The target is a bacterial nucleotidyltransferase domain protein.

Target sequence: MKNKQIKNKKLKSLLPKIENRIRTTFGSKVLKIILFGSYARGDYNSESDVDIFVLINDNNLRKYRKDRVKIITEFLESNNLLLSIRIITADNFSTYKDVIPFYQNVMSQGITLYG

Starting nanobody, numbered sequentially along the chain: DVQLVESGGGLVQPGGSLRLSCAASGFTFSDYSMGWFRQAPGKEREFIGAIYYKGGRTFYAISEKGRFTISRDNSKNTLYLQMNSLRPEDTAVYYCAKLKEGISKLEEDYDYWGQGTLVTVSS

The two are predicted to dock like this:
């Protein structure tokens, strides 16, 4: 699974833009950006959203919520892609990565875009 | 003074259909995207779908498999959920919710919620 290719050509061409937009908007505290879910596994369909995991070195997540929605709206309007961006603190991930199935699935099935 | 009031819930047999309504007041309804969520007993609230305020484009949770349709009537400040081919696992309290801005499937991006309407699917 380590060398998975992204099958969807439209998404593959857009991932550098998505990664760059997230990183430049959220700033230097972003540690990792990971594609997960059906597009990472290859079992997506036309109704699937694009699942993005963002690991951030900041415990105050409230300040990122408005910018997250702005990014989602931009890619929907410009590219007809609905993103699902989940922001997790480095502290929470470090504490729970061995016990929360969601974190385990992201690490085993995800494709790293940044970090 | 934002208020969202769901109605249309009730008891329905498996395979049946039901239409839920959400009456909105206290804001300019046509400027905001809206969503539907549900919560079954003992479970977390889950996203059903949303409708974007520009052009009425709709988005659904993949588990719905085309059984549910979201629509809105801006002249009546009303959001709708048409549910077809209902199954016992659709039994839940159904909530409408208002987005603060833009569009999202994440519960935390919705700022106002109705009190919910109960749908029971049972023979």
């Amino acid at each position: 699974m380590k060398n998975k290719q992204i099958k969807n050509k439209k998404l593959k061409s857009l991932l550098p833009k998505i990664e760059n937009r997230i990183r430049t908007t959220f700033g230097s505290k972003v540690l990792k950006i990971i594609l997960f879910g059906s597009y990472a596994r290859g079992d997506y369909n036309s109704e699937s959203d694009v699942d993005i995991f963002v690991l951030i070195n900041d415990n105050n997540l409230r300040k990122y919520r408005k910018d997250r929605v702005k990014i989602i709206t931009e890619f929907l309007e410009s590219n007809n892609l609905l993103l699902s961006i989940r922001i997790i603190t480095a502290d929470n991930f470090s504490t729970y990565k061995d016990v929360i199935p969601f974190y385990q699935n992201v690490m085993s099935q995800g494709i790293t875009l940044y970090g | 003074d934002v208020q969202l009031v769901e109605s249309g819930g009730g008891l329905v047999q498996p395979g049946g259909s039901l239409r839920l309504s959400c009456a909105a007041s206290g804001f300019t309804f046509s400027d905001y995207s809206m969503g539907w969520f549900r919560q079954a007993p003992g479970k977390e609230r889950e996203f059903i779908g949303a409708i974007y305020y520009k052009g009425g484009r709709t988005f659904y949770a993949i588990s719905e498999k085309g059984r549910f349709t979201i629509s809105r009537d801006n002249s009546k400040n009303t959001l709708y959920l048409q549910m077809n081919s209902l199954r016992p696992e659709d039994t839940a309290v159904y909530y409408c919710a208002k987005l603060k801005e833009g569009i999202s499937k994440l519960e935390e991006d919705y700022d106002y919620w109705g009190q919910g309407t109960l749908v029971t699917v049972s023979s």

All structures and changes in binding described here are computed predictions, not measurements.

The first step changes glycine 102 to phenylalanine in the binder's CDR3, and predicted affinity falls. The glycine only grazes target Val69 and Thr73. With the ring in its place, the binder cannot be positioned reliably, perhaps because the loop as it stands cannot accommodate the bulk. The starting design remains the parent.

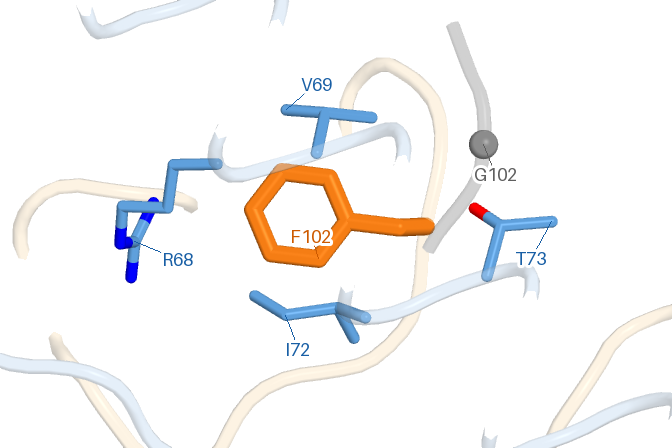
Glycine 102 to phenylalanine, with the old residue in gray, the new side chain in orange and target Arg68, Val69, Ile72 and Thr73 in blue. Only one of the repeated predictions is pictured each time, with dashes for its possible hydrogen bonds; a bond that most other predictions lack is treated as absent in the text.

Changing aspartate 109 to leucine, also in CDR3, is predicted to impair binding. The aspartate forms a salt bridge with target Arg68 and rests against Val69. Leucine is of similar size but uncharged, and the variant has no dependable binding mode, which suggests that the charge matters. Asp109 stays.

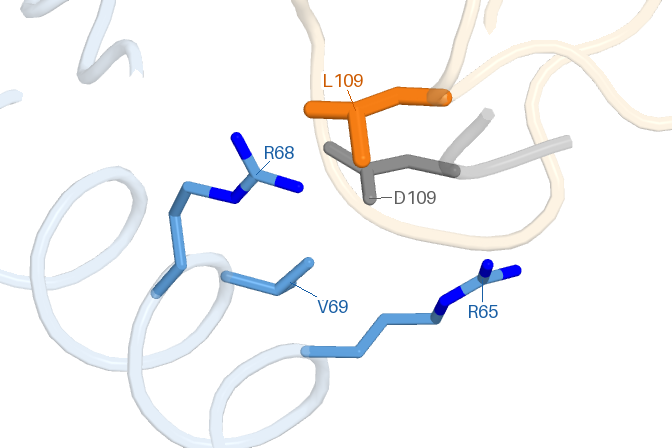
Aspartate 109 to leucine, beside target Arg65, Arg68 and Val69.

In CDR2, glycine 55 to lysine leaves predicted affinity about where it was. Neither residue makes a lasting contact with the target, so the added charge appears to have no partner. The substitution is not kept.

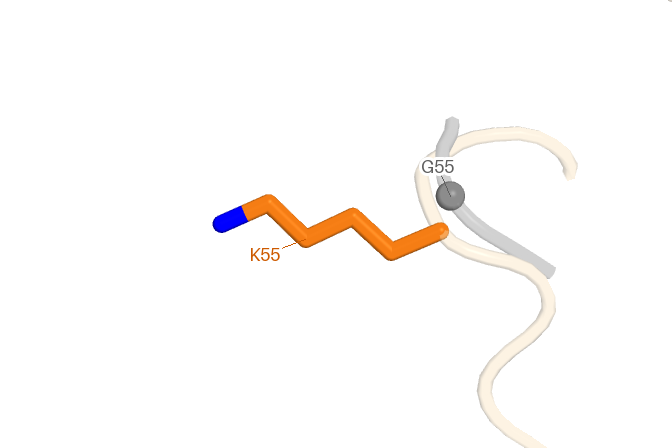
Glycine 55 to lysine, with no target residue near enough to be drawn.

Isoleucine 103 to tyrosine, in CDR3, is predicted to be harmless but no help. The isoleucine lies against target Leu76. Tyrosine keeps that contact, reaches Leu82 and adds a backbone hydrogen bond with Thr73. Elsewhere, binder Arg57 replaces Tyr52 against target Leu76, and binder Glu108 packs against Arg65. The new contacts bring no net advantage, and the parent is unchanged.

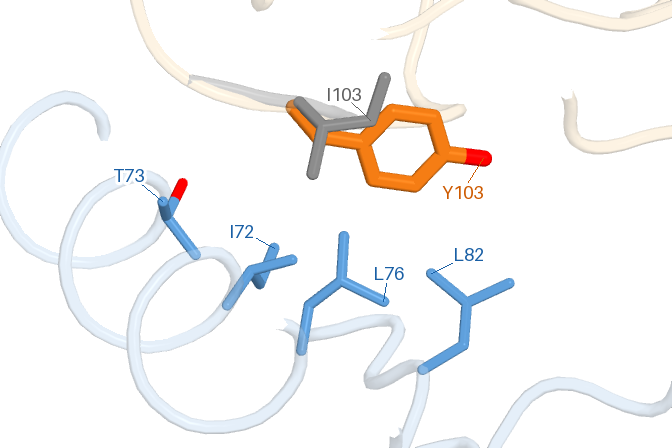
Isoleucine 103 to tyrosine, with target Ile72, Thr73, Leu76 and Leu82.

The next step pairs glycine 102 to phenylalanine with leucine 106 to phenylalanine in CDR3, and the modelled interface improves. Where glycine hardly reached the target, Phe102 lies against Arg68, Val69 and Ile72, a largely nonpolar helical surface suited to a ring. Leu106 touched target Arg68, whereas Phe106 sits on Ser84 and Arg86 in a strand. Binder Tyr60 gains contact with target Glu47, and binder Ile62 with Tyr44 and Asn45. Binder Tyr52, Glu101 and Ile103 lose their packing against target Glu77, Lys66 and Leu76, respectively.

Since Phe102 alone is disfavored, the move of residue 106 away from Arg68 may make room for it. Phe106 is not tried alone, however, so the gain belongs to the pair. Both are carried forward in the new parent.

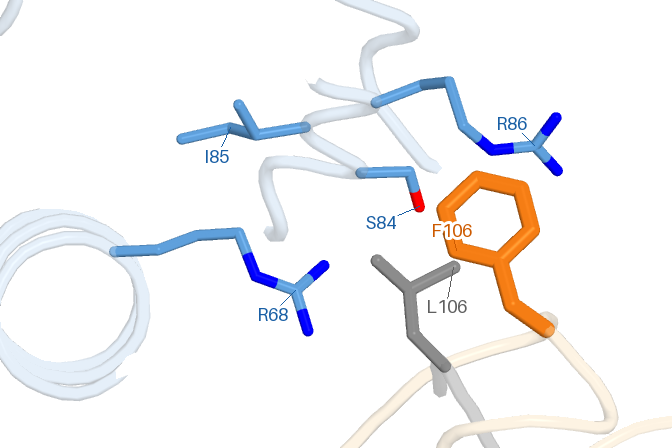
Leucine 106 to phenylalanine, with target Arg68, Ser84, Ile85 and Arg86.

Lysine 54 to arginine, in CDR2, is disfavored by the calculation. Both side chains form a salt bridge with target Glu77, so the contacts do not explain the difference. The parent keeps its lysine.

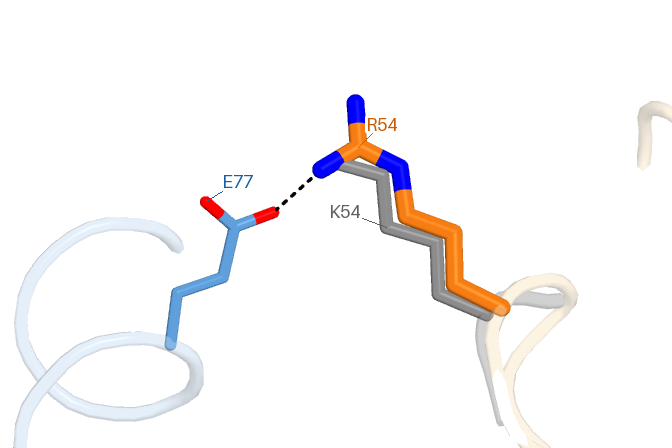
Lysine 54 to arginine, next to target Glu77.

With isoleucine 103 to phenylalanine, predicted affinity falls sharply. In the current parent, this CDR3 isoleucine touches target Leu82, while the variant finds no convincing placement. Tyrosine was tolerated here in the starting design, so ring size alone is an unlikely cause. A loop that now holds Phe102 and Phe106 may lack room for another ring. Ile103 is retained.

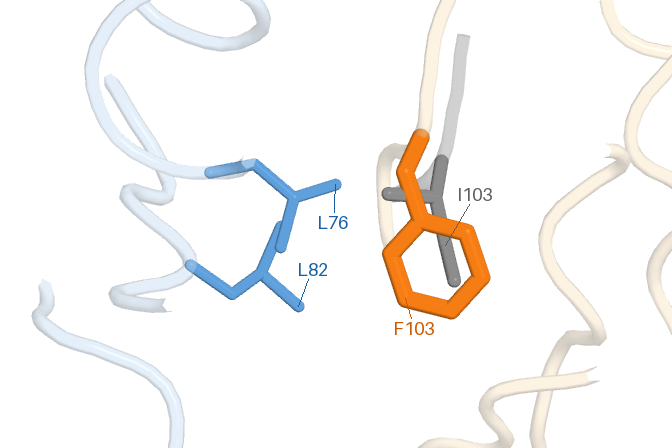
Isoleucine 103 to phenylalanine, near target Leu76 and Leu82.

Combining lysine 54 to arginine with arginine 57 to isoleucine in CDR2 is predicted to impair binding severely. In the parent, Lys54 pairs with target Glu77, and Arg57 hydrogen-bonds to the backbone of target Ser46 and to both backbone and side chain of Asn80. The variant's orientation is uncertain. An isoleucine side chain cannot make those bonds, which probably adds to the cost already seen for Arg54. Neither substitution is kept.

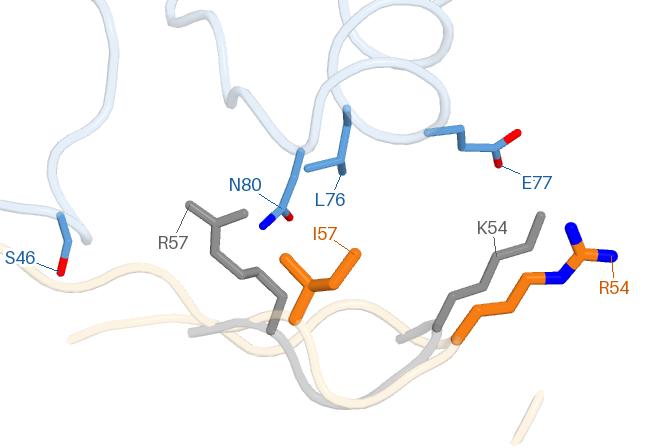
Arginine 57 to isoleucine and lysine 54 to arginine, with target Ser46, Leu76, Glu77 and Asn80.

Glutamate 108 to methionine, in CDR3, is strongly disfavored. The glutamate, which paired with target Arg65 and Arg68 at the start, forms a salt bridge with Arg86 in this parent. Methionine offers length without charge, and no well-defined complex emerges. Loss of the ion pair is the likely cause, and Glu108 stays.

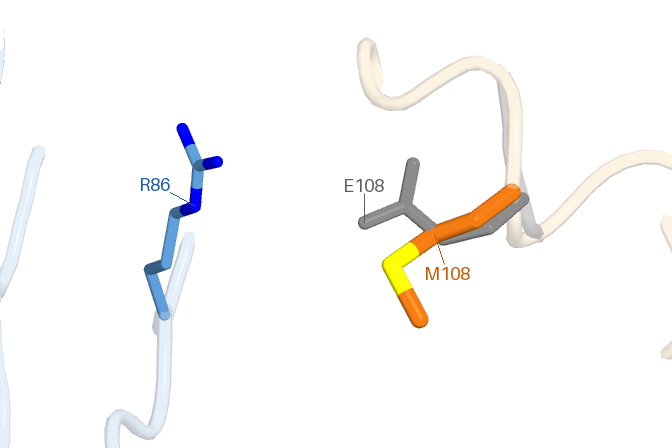
Glutamate 108 to methionine, beside target Arg86.

On changing phenylalanine 59 to aspartate in CDR2, the modelled interface deteriorates badly. The ring covers target Leu76 and Leu82, and without it the binder has no reliable placement. A short carboxylate is a poor partner for leucines and may also be repelled by nearby target Glu47 and Asp49. The substitution is dropped.

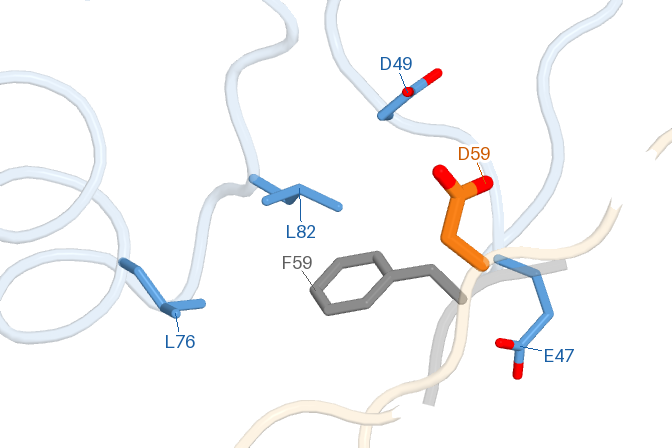
Phenylalanine 59 to aspartate, with target Glu47, Asp49, Leu76 and Leu82.

Arginine 57 to asparagine together with threonine 58 to histidine is predicted to be very harmful. These CDR2 neighbours supply hydrogen bonds to target loops, Arg57 to Ser46 and Asn80, and Thr58 to Glu47. The variant's contacts cannot be assigned with confidence. Both replacements are polar, but asparagine may be too short and histidine too bulky to keep the bonds. Their effects cannot be separated, and the parent stands.

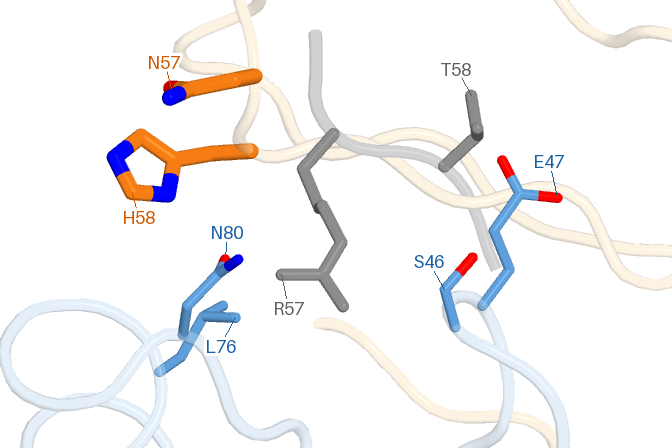
Arginine 57 to asparagine and threonine 58 to histidine, overlaid on the parent's pose with target Ser46, Glu47, Leu76 and Asn80.

Predicted affinity drops steeply with lysine 105 to serine in CDR3. The lysine lies along target Asp49 and forms salt bridges with both Asp49 and Asp51. Serine has neither the reach nor the charge to engage this acidic pair, which plausibly explains why the variant has no clear binding mode. Lys105 is kept.

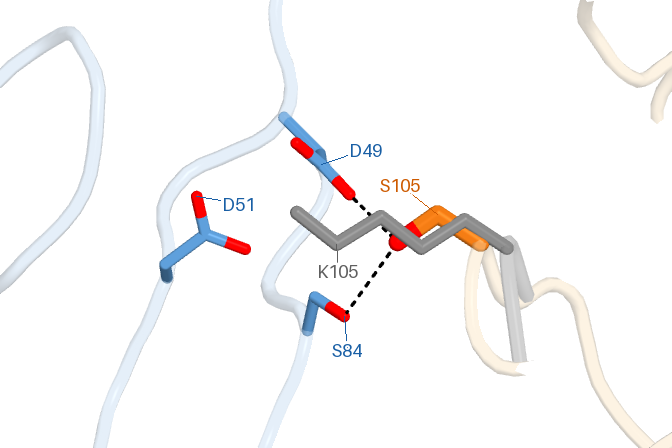
Lysine 105 to serine, with target Asp49, Asp51 and Ser84.

Another CDR3 step makes phenylalanine 102 to tyrosine and aspartate 109 to tyrosine, and the calculation disfavors it heavily. The parent's Phe102 packs against target Arg68, Val69 and Ile72, while Asp109 pairs with Arg68. The variant cannot be placed with any certainty. Losing the acid would fit the earlier result with leucine, though a hydroxyl at 102 may also suit the nonpolar patch poorly. Both substitutions are discarded.

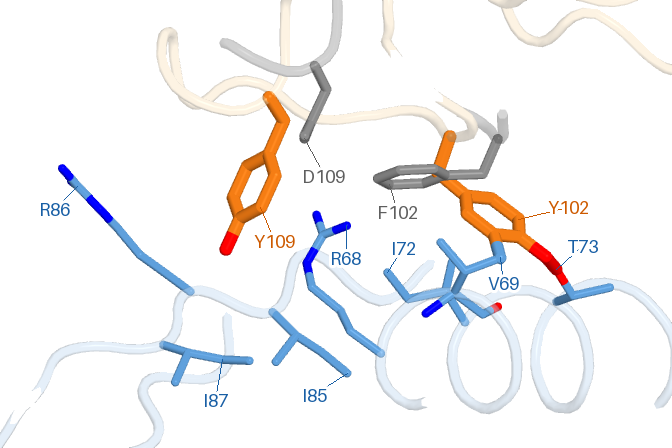
Phenylalanine 102 to tyrosine and aspartate 109 to tyrosine, with target residues including Arg68, Val69, Ile72 and Arg86.

Arginine 57 to isoleucine in CDR2, with phenylalanine 106 to leucine in CDR3, is predicted to weaken binding greatly. The step removes both the side chain that bonds to target Ser46 and Asn80 and the ring on Ser84 and Arg86, leaving no trustworthy model of the complex. It also recreates the disfavored pairing of Phe102 with Leu106, so either substitution could be responsible. The parent is unchanged.

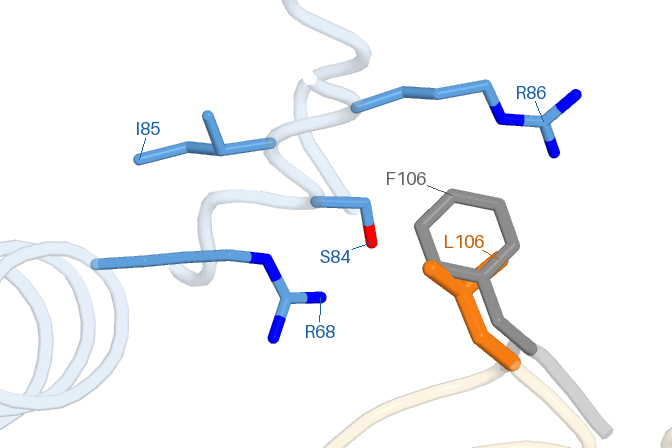
Phenylalanine 106 to leucine, with target Arg68, Ser84, Ile85 and Arg86.

Lysine 105 to valine brings a large fall in predicted affinity. Valine cannot replace the salt bridges from CDR3 to target Asp49 and Asp51, and the binder's position is again unresolved. A small polar residue and a small nonpolar one fare alike here, pointing to a need for the long, positively charged side chain. The lysine stays.

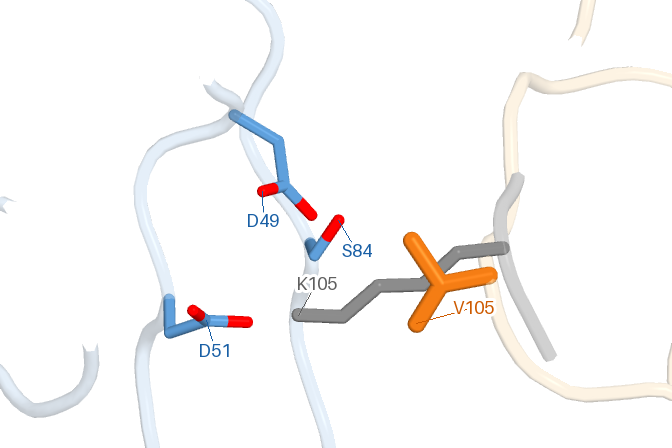
Lysine 105 to valine, overlaid on the parent's pose with target Asp49, Asp51 and Ser84.

Leucine 99 to glycine, near the base of CDR3, is predicted to improve binding. Neither residue steadily touches the target. Binder Phe59 trades target Leu76 for Asp49, while binder Tyr60 and Ile62 lose contact with target Glu47 and Tyr44, respectively. These shifts do not readily explain the gain, although glycine's backbone freedom may let the loop settle more comfortably. This variant becomes the parent.

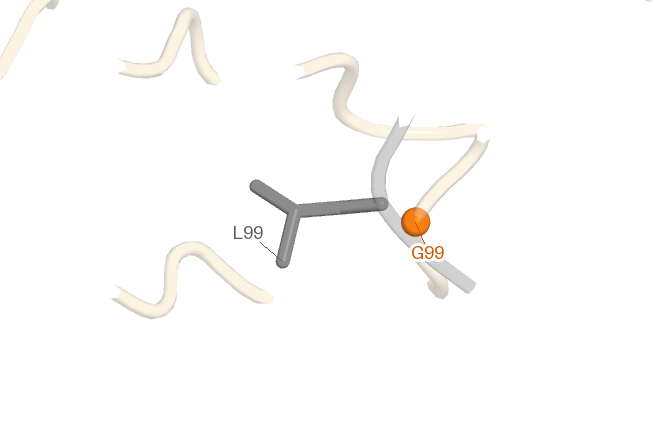
Leucine 99 to glycine, with no target residue close enough to be shown.

With isoleucine 103 to proline in CDR3, predicted affinity rises. Proline keeps the isoleucine's contact with target Leu82. Elsewhere, binder Arg57 gains packing against target Asn80, and target Glu47 gains a hydrogen bond from binder Thr58 and contact with Tyr60. Binder Tyr52 loses its hydrogen bond to target Glu77, and binder Phe59 leaves Asp49. Proline may steady the loop in a suitable shape without the bulk of the aromatic residues tried here. The substitution is kept.

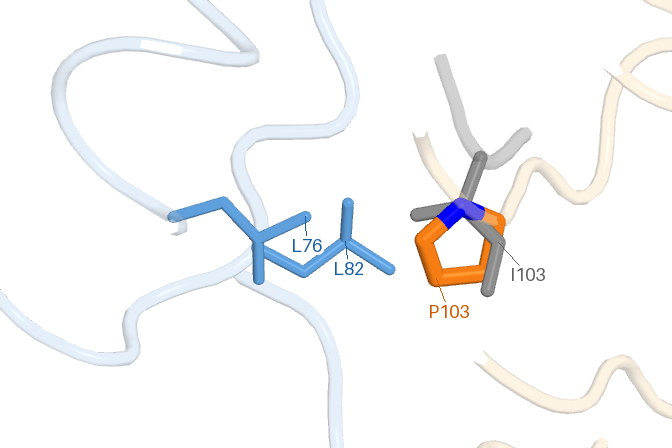
Isoleucine 103 to proline, near target Leu76 and Leu82.

The best design overall carries leucine 99 to glycine, glycine 102 to phenylalanine, isoleucine 103 to proline and leucine 106 to phenylalanine. The calculation favors it by a wide margin over the start, though its interface is modelled with only moderate confidence.

Final sequence: DVQLVESGGGLVQPGGSLRLSCAASGFTFSDYSMGWFRQAPGKEREFIGAIYYKGGRTFYAISEKGRFTISRDNSKNTLYLQMNSLRPEDTAVYYCAKGKEFPSKFEEDYDYWGQGTLVTVSS

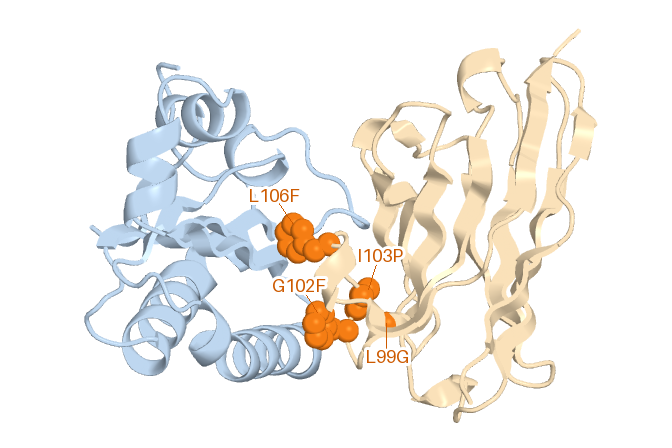
The whole final complex, with the target in pale blue, the binder in pale orange and the side chains that differ from the start as orange spheres.

Against this target, the predictions favor a nonpolar centre flanked by matched charges. In CDR3, that means phenylalanines at 102 and 106 together, the first on target Val69, Ile72 and Thr73 and the second on Ser84 and Arg86. Target Leu82 is covered by a compact proline at binder position 103 and an aromatic ring at 59, while binder Tyr52 lies on Leu76. Glycine is preferred to leucine at 99, apparently for indirect reasons.

Around this centre, the calculation favors Lys105 for target Asp49 and Asp51, an acid at 109 for target Arg68, and lysine over arginine at 54 for target Glu77. It also supports keeping Arg57 and Thr58 as hydrogen-bond partners for target Asn80 and Glu47, although both are altered only in paired substitutions. Binder Glu108 has no steady contact in the final model, but the earlier cost of replacing it argues for keeping the acid.

The changes to avoid, by these predictions, are removing the charge at 105, 108 or 109, putting an acid at 59, introducing Phe102 while 106 is still leucine, and adding a further phenylalanine at 103 once both rings are present.